Swapping antibody side chains against a Synechococcus DUF1801 protein

The target was a DUF1801 domain-containing protein from Synechococcus sp.: MLEMMTASKQQQEIEQEQVRQEVLTWLNKEYNEVLKSGNIAPEGCWIEIAKCHNRKGLFQVFYRSNQAIFDGKKRKYIGMRNSPKHHQAITAIDRRDYLHSLSIQIKEIQNV

The starting antibody Fv, with heavy (HC) and light (LC) chains each numbered sequentially, was: VH: QVQLVQSGAEVKKPGASVKVSCKASGYTFILYFFNWVRQAPGQGLEWMGLIKSFNGKTNYAQKLQGRVTMTTDTSTSTAYMELRSLRSDDTAVYYCARGDFFIGFDYWGQGTLVTVSS VL: DIQMTQSPSSLSASVGDRVTITCKASQNVLFLAGWYQQKPGKAPKRLIYSASKLDSGVPSRFSGSGSGTEFTLTISNLQPEDFATYYCQQLNPRSTTFGQGTKLEIK

Predicted structure:
């Protein structure tokens, strides 16, 4: 059975490995560029927007988690809705999620 | 949620240029690539190229090299595609689409009809 | 550029049928292929990514398979809303290409 591998099959496996390495190079480069691009949100947290007490039309923005990851608390104040800090937090979560997606893709390509 | 809203339909004469806009909302603009795909009447999908929002790097389809320019404006979360030296066979619906590296295009704009006629 | 050759170009089928659409890549693309559905006047919608993974909200009667150079989309128990045009896509580091499309029509 093993002796039945042809030179054509061997060439196809070499070409597949070359494609795999090229794809991994691109994915790792993208991962590193995203990692360097700014802040990364902590794992397991999301954005929560809450109404300010006694202040009509004003909203506060928090990181929220099911675990006490913010100095022993389950949420951390970020700033007011639509502030620069609110946008920075959204970007930080999106970076985290994109890095997670890239790491999944890297693992899948490694296992081809 | 994630939205890609494109500029309105355009009618152009041969030799002119067209610039289509695609305004993104509901996600972090700078982290993703914008792809442009066109579809001539009754025809299939043709990828035109992409631009990485965070560094402005582009890859264009070989067929369109020299005629297409893709740009972004991060302050307005808007991607642009300009096609120059228009011909009648450039008549198509032009789509923008968000790419996630090797996973494909999960969100698409509504399309912009560009008609090139004399 | 990598060519994606899709077959058949058109297909007639009845509600309840099982249909298969095939796409061949001119070079190895690993599992980096996807499938899209497009209805008249609408933007394409992603169905399948990474050759076989079902996108969110896509019915389980859609399935994809393949790797390397040959990929298939299978639609089981065909429904009235499945009559549309289907495109395969390859995704490589520098560029992407679509197949020419398969129009699925009600018989």
């Amino acid at each position: 059975m093993l002796e039945m591998m042809t030179a054509s099959k061997q060439q196809q496996e070499i070409e597949q490995e070359q494609v795999r390495q090229e794809v991994l190079t691109w994915l790792n480069k993208e991962y590193n560029e995203v990692l360097k691009s700014g802040n990364i949100a902590p794992e397991g947290c999301w954005i929560e927007i809450a109404k300010c007490h006694n202040r009509k039309g004003l909203f506060q923005v928090f990181y929220r988690s099911n675990q006490a990851i913010f100095d022993g608390k389950k949420r951390k104040y970020i700033g007011m809705r639509n502030s620069p800090k609110h946008h920075q937090a959204i970007t930080a979560i999106d970076r985290r999620d994109y890095l997670h997606s890239l790491s999944i893709q890297i693992k899948e390509i490694q296992n081809v | 949620q994630v939205q890609l809203v494109q500029s309105g339909a355009e009618v152009k004469k041969p030799g002119a240029s067209v610039k289509v806009s695609c305004k993104a909302s509901g996600y972090t603009f700078i982290l993703y690539f914008f792809n442009w795909v066109r579809q001539a009447p009754g025809q299939g999908l043709e990828w035109m190229g992409l631009i990485k929002s965070f560094n402005g790097k582009t890859n264009y389809a070989q067929k369109l090299q020299g005629r297409v320019t893709m740009t972004t404006d991060t302050s307005t979360s808007t991607a642009y595609m300009e096609l120059r030296s228009l011909r009648s066979d450039d008549t198509a619906v032009y789509y923008c689409a968000r790419g996630d590296f090797f996973i494909g295009f999960d969100y698409w704009g509504q399309g912009t009809l560009v008609t090139v006629s004399s | 550029d990598i060519q994606m050759t899709q077959s058949p170009s058109s297909l007639s089928a009845s509600v309840g049928d099982r249909v298969t659409i095939t796409c061949k890549a001119s070079q190895n693309v690993l599992f980096l292929a996807g499938w899209y559905q497009q209805k008249p006047g609408k933007a394409p919608k992603r169905l399948i990514y990474s050759a076989s993974k079902l996108d969110s909200g896509v019915p389980s009667r859609f399935s994809g398979s393949g790797s390397g150079t040959e990929f298939t989309l299978t639609i089981s128990n065909l429904q009235p809303e499945d009559f549309a045009t289907y495109y395969c896509q390859q995704l490589n580091p520098r560029s992407t290409t679509f197949g020419q499309g398969t129009k699925l029509e009600i018989k």

All structures and effects on binding described here were predicted by computer, and none was measured at the bench.

The first mutant, HC Phe101Pro, replaced a CDR-H3 ring that lay against target Trp26 and Leu27. Predicted affinity rose sharply, and this became the current lead. Proline kept only the Trp26 contact, so the benefit may have come from stiffening the loop or removing an awkward ring.

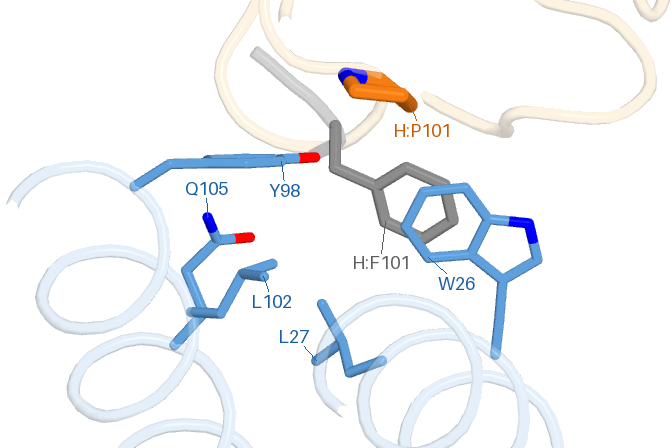
HC Phe101Pro, with the old side chain gray, the new one orange, and target Trp26, Leu27 and Tyr98 blue. In every panel, a dashed line is a polar contact in that particular model; the text follows the consensus of the predictions, so the two can differ.

HC Leu31Phe enlarged a CDR-H1 residue that touched target Asp94 and Arg95. Predicted affinity was essentially unchanged, and the swap was not kept. The ring also reached target Val34, Thr91 and Tyr98, but HC Thr28 lost its Thr91 contact and backbone hydrogen bond to Asp94, perhaps cancelling the benefit.

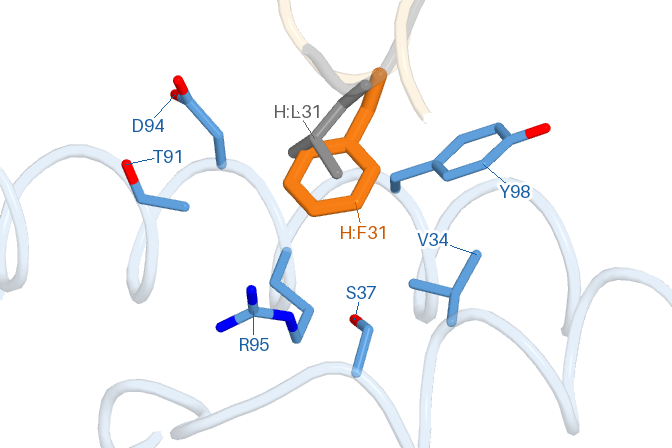
HC Leu31Phe among target Val34, Thr91, Asp94, Arg95 and Tyr98.

HC Phe102Tyr added a hydroxyl to a ring resting on target Val23, Trp26 and Leu27. The result was a predicted loss. The antibody shifted, leaving tyrosine against target Leu27 and Gln105. The hydrophobic patch probably accommodated the polar group poorly.

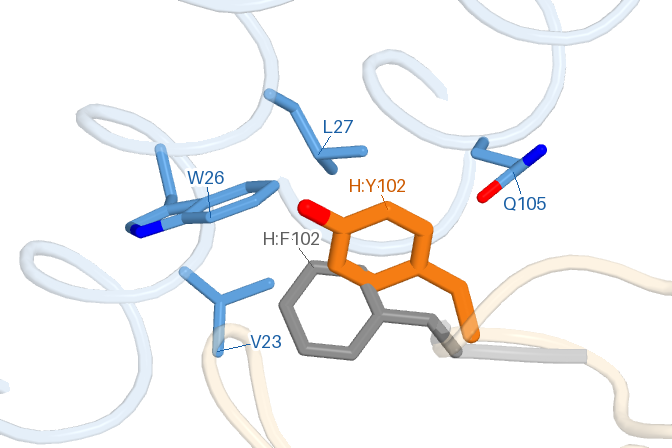
HC Phe102Tyr beside target Val23, Trp26, Leu27 and Gln105.

Next came HC Leu31Asn + HC Pro101Arg + HC Phe102Leu + LC Pro93Asp. The leucine had met target Asp94 and Arg95, while the other three shared target Trp26. Predicted affinity fell steeply. Both new CDR-H3 residues still reached Trp26, but asparagine and aspartate found no lasting partners. Lost nonpolar packing may have contributed, though no single swap could be blamed.

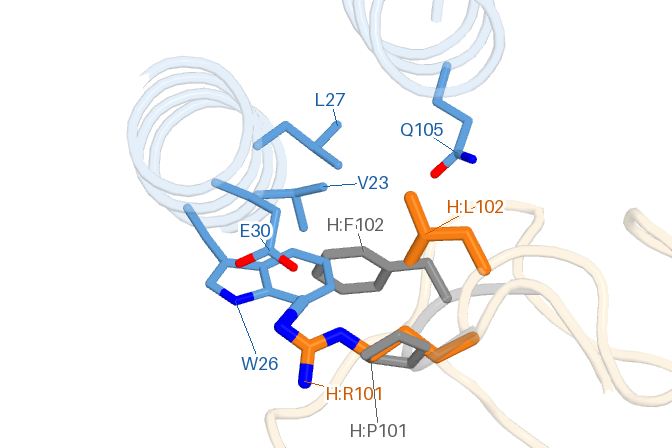
HC Pro101Arg + HC Phe102Leu near target Trp26, Leu27 and Gln105.

HC Leu31Tyr + HC Lys52Tyr + HC Pro101Thr + LC Asn28Arg altered residues that contacted, respectively, target Asp94 and Arg95, Glu30 and Glu33, Trp26, and Gln16. A large predicted loss followed. The antibody could not be placed reliably, so removal of the lysine's salt bridges to both glutamates was only a possible cause.

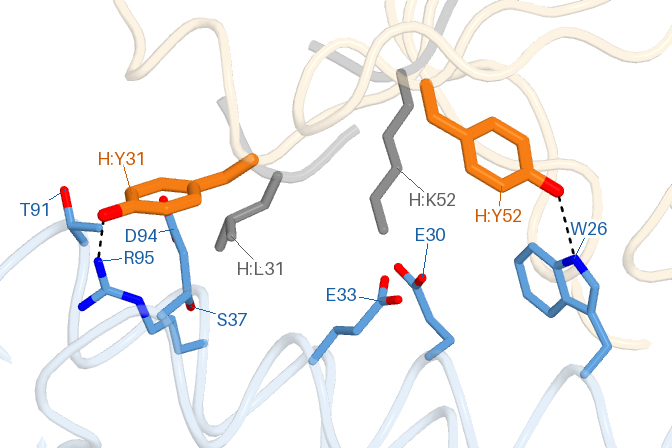
HC Leu31Tyr + HC Lys52Tyr with target Glu30, Glu33, Asp94 and Arg95.

HC Ile103Ser shortened a side chain that leaned on target Gln105. Predicted affinity fell. Serine only grazed the glutamine, suggesting that nonpolar bulk was useful even against this polar residue.

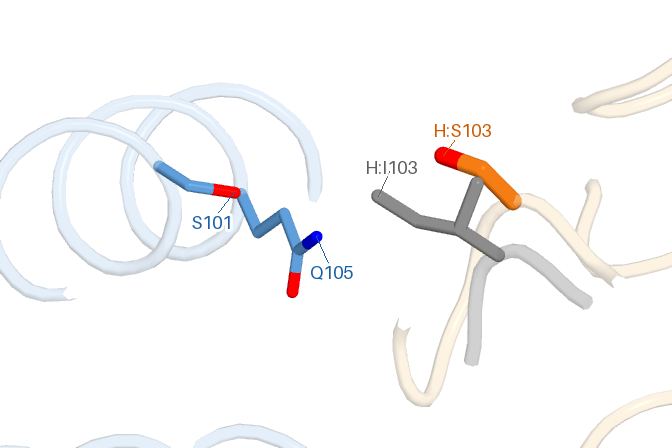
HC Ile103Ser beside target Ser101 and Gln105.

In HC Leu31Met + HC Phe54His + LC Phe31Arg + LC Leu32Gln, the old HC residues had touched target Asp94, Arg95 and Ser37, and the LC pair had covered target Val23, Glu108, Ile109 and Val112. The predicted loss was large. None of the replacements made more than glancing contact, and the polar LC side chains probably suited their largely hydrophobic site poorly.

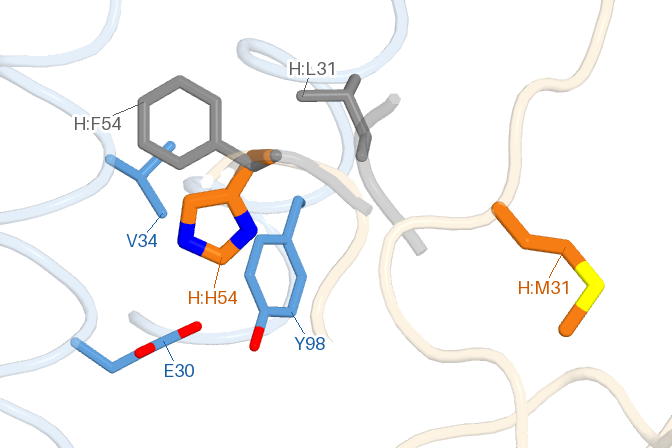
HC Leu31Met + HC Phe54His near target Glu30, Val34 and Tyr98, with the old binder overlaid on the new pose.

HC Pro101Tyr put a ring back where proline met target Trp26. Predicted affinity fell markedly. Tyrosine contacted target Leu27 and Trp26 and hydrogen-bonded to the latter, so its own contacts did not explain the loss. Proline's effect on loop shape again seemed a likelier factor.

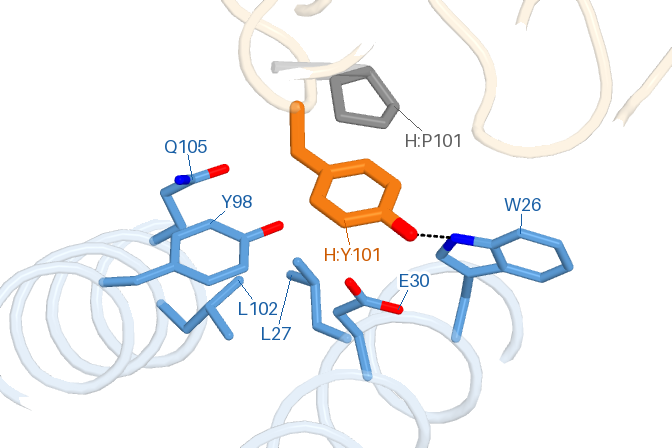
HC Pro101Tyr with target Trp26, Leu27 and Glu30.

HC Ile30Val + HC Leu31Ser + LC Leu30Tyr + LC Leu32Val changed both ends of the interface. The HC pair had brushed target Thr91 and touched Asp94 and Arg95; the LC leucines had covered target Gln16, Val19, Arg20, Val23 and Ile109. Predicted affinity fell far below the current lead's. No dependable binding geometry emerged to show why.

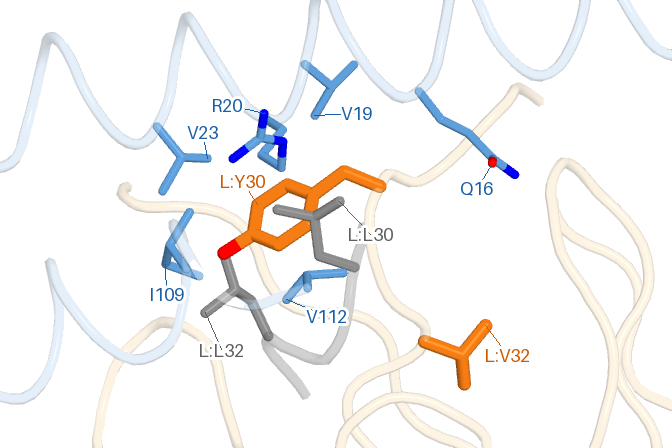
LC Leu30Tyr + LC Leu32Val near target Val19, Val23 and Ile109.

HC Thr28Ser + HC Phe29Ser + HC Leu31Phe + HC Gly99Glu followed. Threonine had touched target Thr91 and hydrogen-bonded to Asp94, leucine had met Asp94 and Arg95, and the other two had lacked stable contacts. A predicted gain made this the current lead. HC Phe31 spanned target Val34, Thr91, Asp94, Arg95 and Tyr98, while HC Ser29 touched Asp94 and HC Tyr27 hydrogen-bonded to it. HC Ser28 and HC Glu99 had no consistent target partner. Since HC Leu31Phe alone had been neutral, its companions may have helped the loop accommodate the ring.

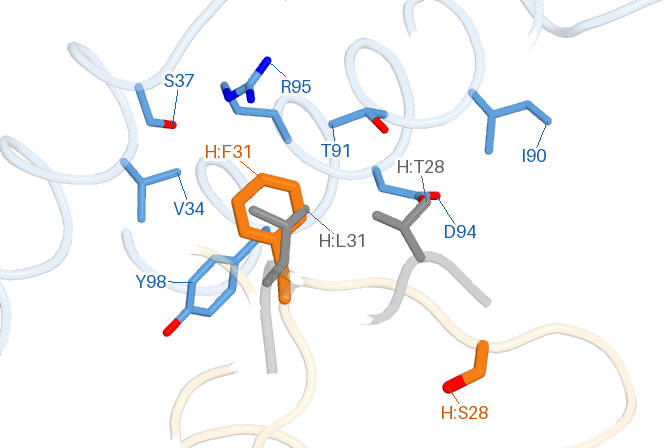
HC Thr28Ser + HC Leu31Phe among target Val34, Thr91, Asp94 and Tyr98.

HC Phe31Leu reversed one of those swaps, removing the ring that reached from target Val34 to Tyr98. Predicted affinity fell. Leucine scarcely reached target Asp94, the antibody moved, and neighboring CDR-H1 contacts disappeared. In this altered loop, phenylalanine appeared to serve as an anchor.

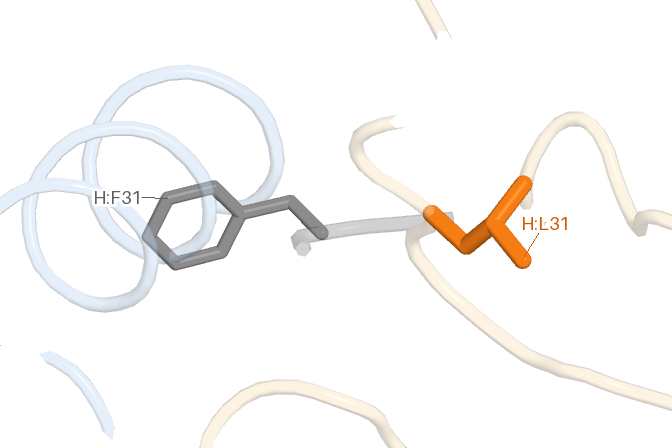
HC Phe31Leu, with the old binder overlaid on the new pose.

HC Phe31Asn + HC Lys57His + HC Phe102Leu + LC Asn28Ser replaced that same ring, a salt bridge to target Glu33, a ring on target Trp26, Leu27, Glu30 and Leu102, and a hydrogen bond to target Gln16. This mutant gave a predicted loss. HC Asn31 hydrogen-bonded to the target's Asp94 backbone but, like HC Leu102, covered less of the target. The salt bridge and the Gln16 hydrogen bond vanished, so several effects may have added up.

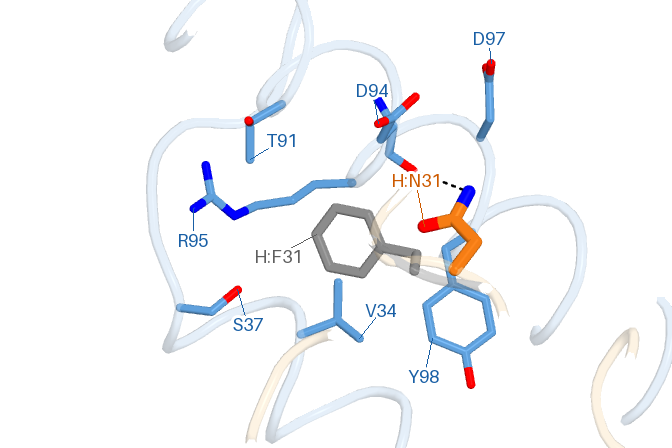
HC Phe31Asn beside target Asp94, Arg95 and Tyr98.

In HC Tyr27Val + HC Phe54Tyr + LC Leu30Ile + LC Arg94Tyr, the outgoing residues had contacted, in order, target Asp94; Glu30, Val34 and Ser37; Gln16, Val19 and Ile109; and Trp26. Predicted affinity fell. Valine lost the Asp94 hydrogen bond, HC Tyr54 made one to Glu30, isoleucine shifted its contacts toward target Arg20 and Val23, and LC Tyr94 stayed on Trp26. These mixed changes singled out no cause.

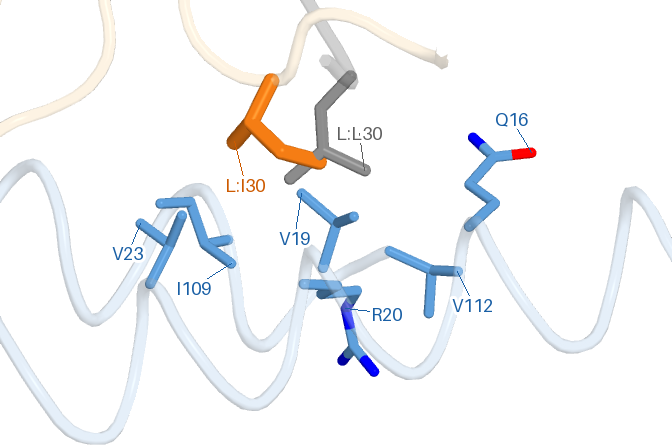
LC Leu30Ile among target Val19, Arg20, Val23 and Ile109.

HC Phe33Tyr extended a ring that only skimmed target Glu30 and Tyr98. Predicted affinity held about level, and the current lead stayed. Tyrosine hydrogen-bonded to both residues, perhaps just repaying the cost of taking those groups out of water.

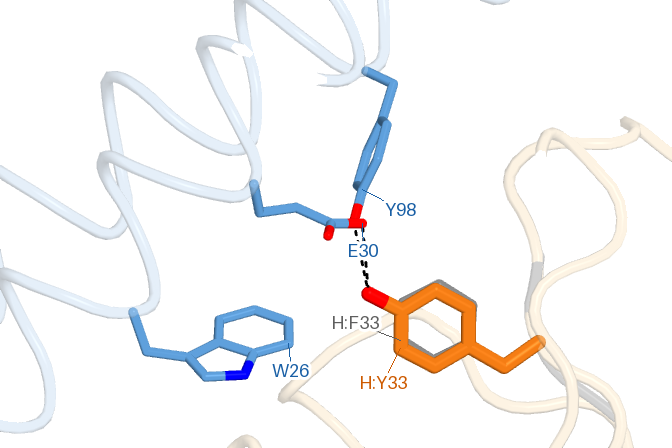
HC Phe33Tyr with target Trp26, Glu30 and Tyr98.

HC Ser29Lys + HC Phe102Val + LC Asn28Ile + LC Phe31Leu changed the respective partners of target Asp94, the Trp26 patch, Gln16, and the group of Glu108, Ile109 and Val112. A predicted loss resulted. Lysine and isoleucine kept their predecessors' partners, but valine touched only target Gln105 and leucine only Val112. Shrinking the two rings was a plausible cause.

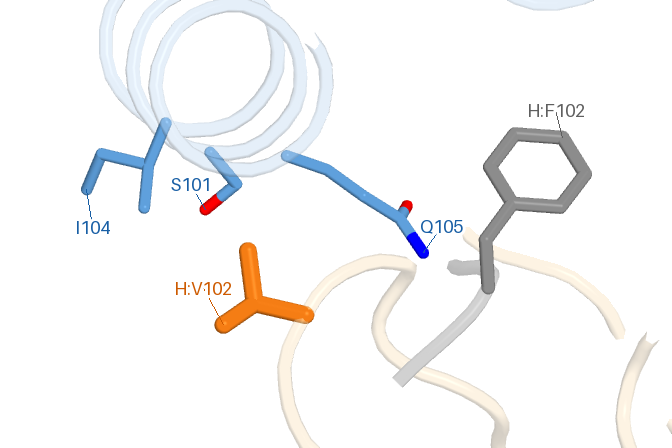
HC Phe102Val near target Ser101, Ile104 and Gln105, with the old binder overlaid on the new pose.

The best design overall carried HC Thr28Ser + HC Phe29Ser + HC Leu31Phe + HC Gly99Glu + HC Phe101Pro, with a confidently modelled interface and a large predicted gain over the start: VH: QVQLVQSGAEVKKPGASVKVSCKASGYSSIFYFFNWVRQAPGQGLEWMGLIKSFNGKTNYAQKLQGRVTMTTDTSTSTAYMELRSLRSDDTAVYYCAREDPFIGFDYWGQGTLVTVSS VL: DIQMTQSPSSLSASVGDRVTITCKASQNVLFLAGWYQQKPGKAPKRLIYSASKLDSGVPSRFSGSGSGTEFTLTISNLQPEDFATYYCQQLNPRSTTFGQGTKLEIK

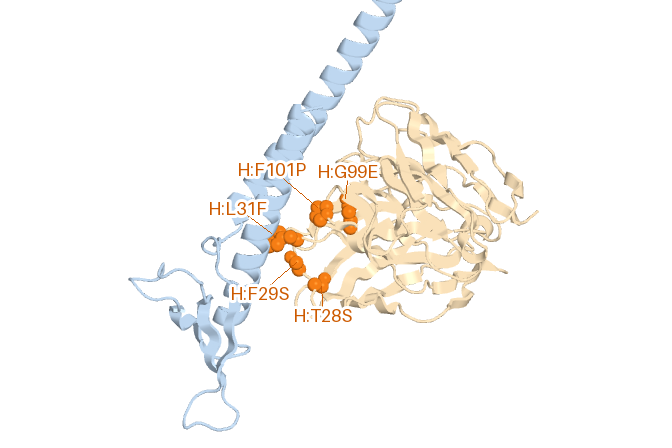
The final complex, with the target pale blue, the binder pale orange and the changed side chains as orange spheres.

Against this helical surface, the predictions favored proline at HC 101, phenylalanine at HC 102 on target Trp26 and Leu27, and nonpolar bulk at HC 103 against target Gln105. They also favored phenylalanine at HC 31, between target Val34 and Tyr98, provided its companion swaps were present. Combined mutants suggested, less firmly, keeping HC Lys52 and HC Lys57 near target Glu30 and Glu33, a hydrogen bond from CDR-H1 to target Asp94, and hydrophobic residues at LC 30 to 32 around target Ile109. The changes to avoid were an aromatic ring at HC 101, a hydroxyl on the HC 102 ring, and small or polar replacements for the hydrophobic anchors, even when they offered a new hydrogen bond.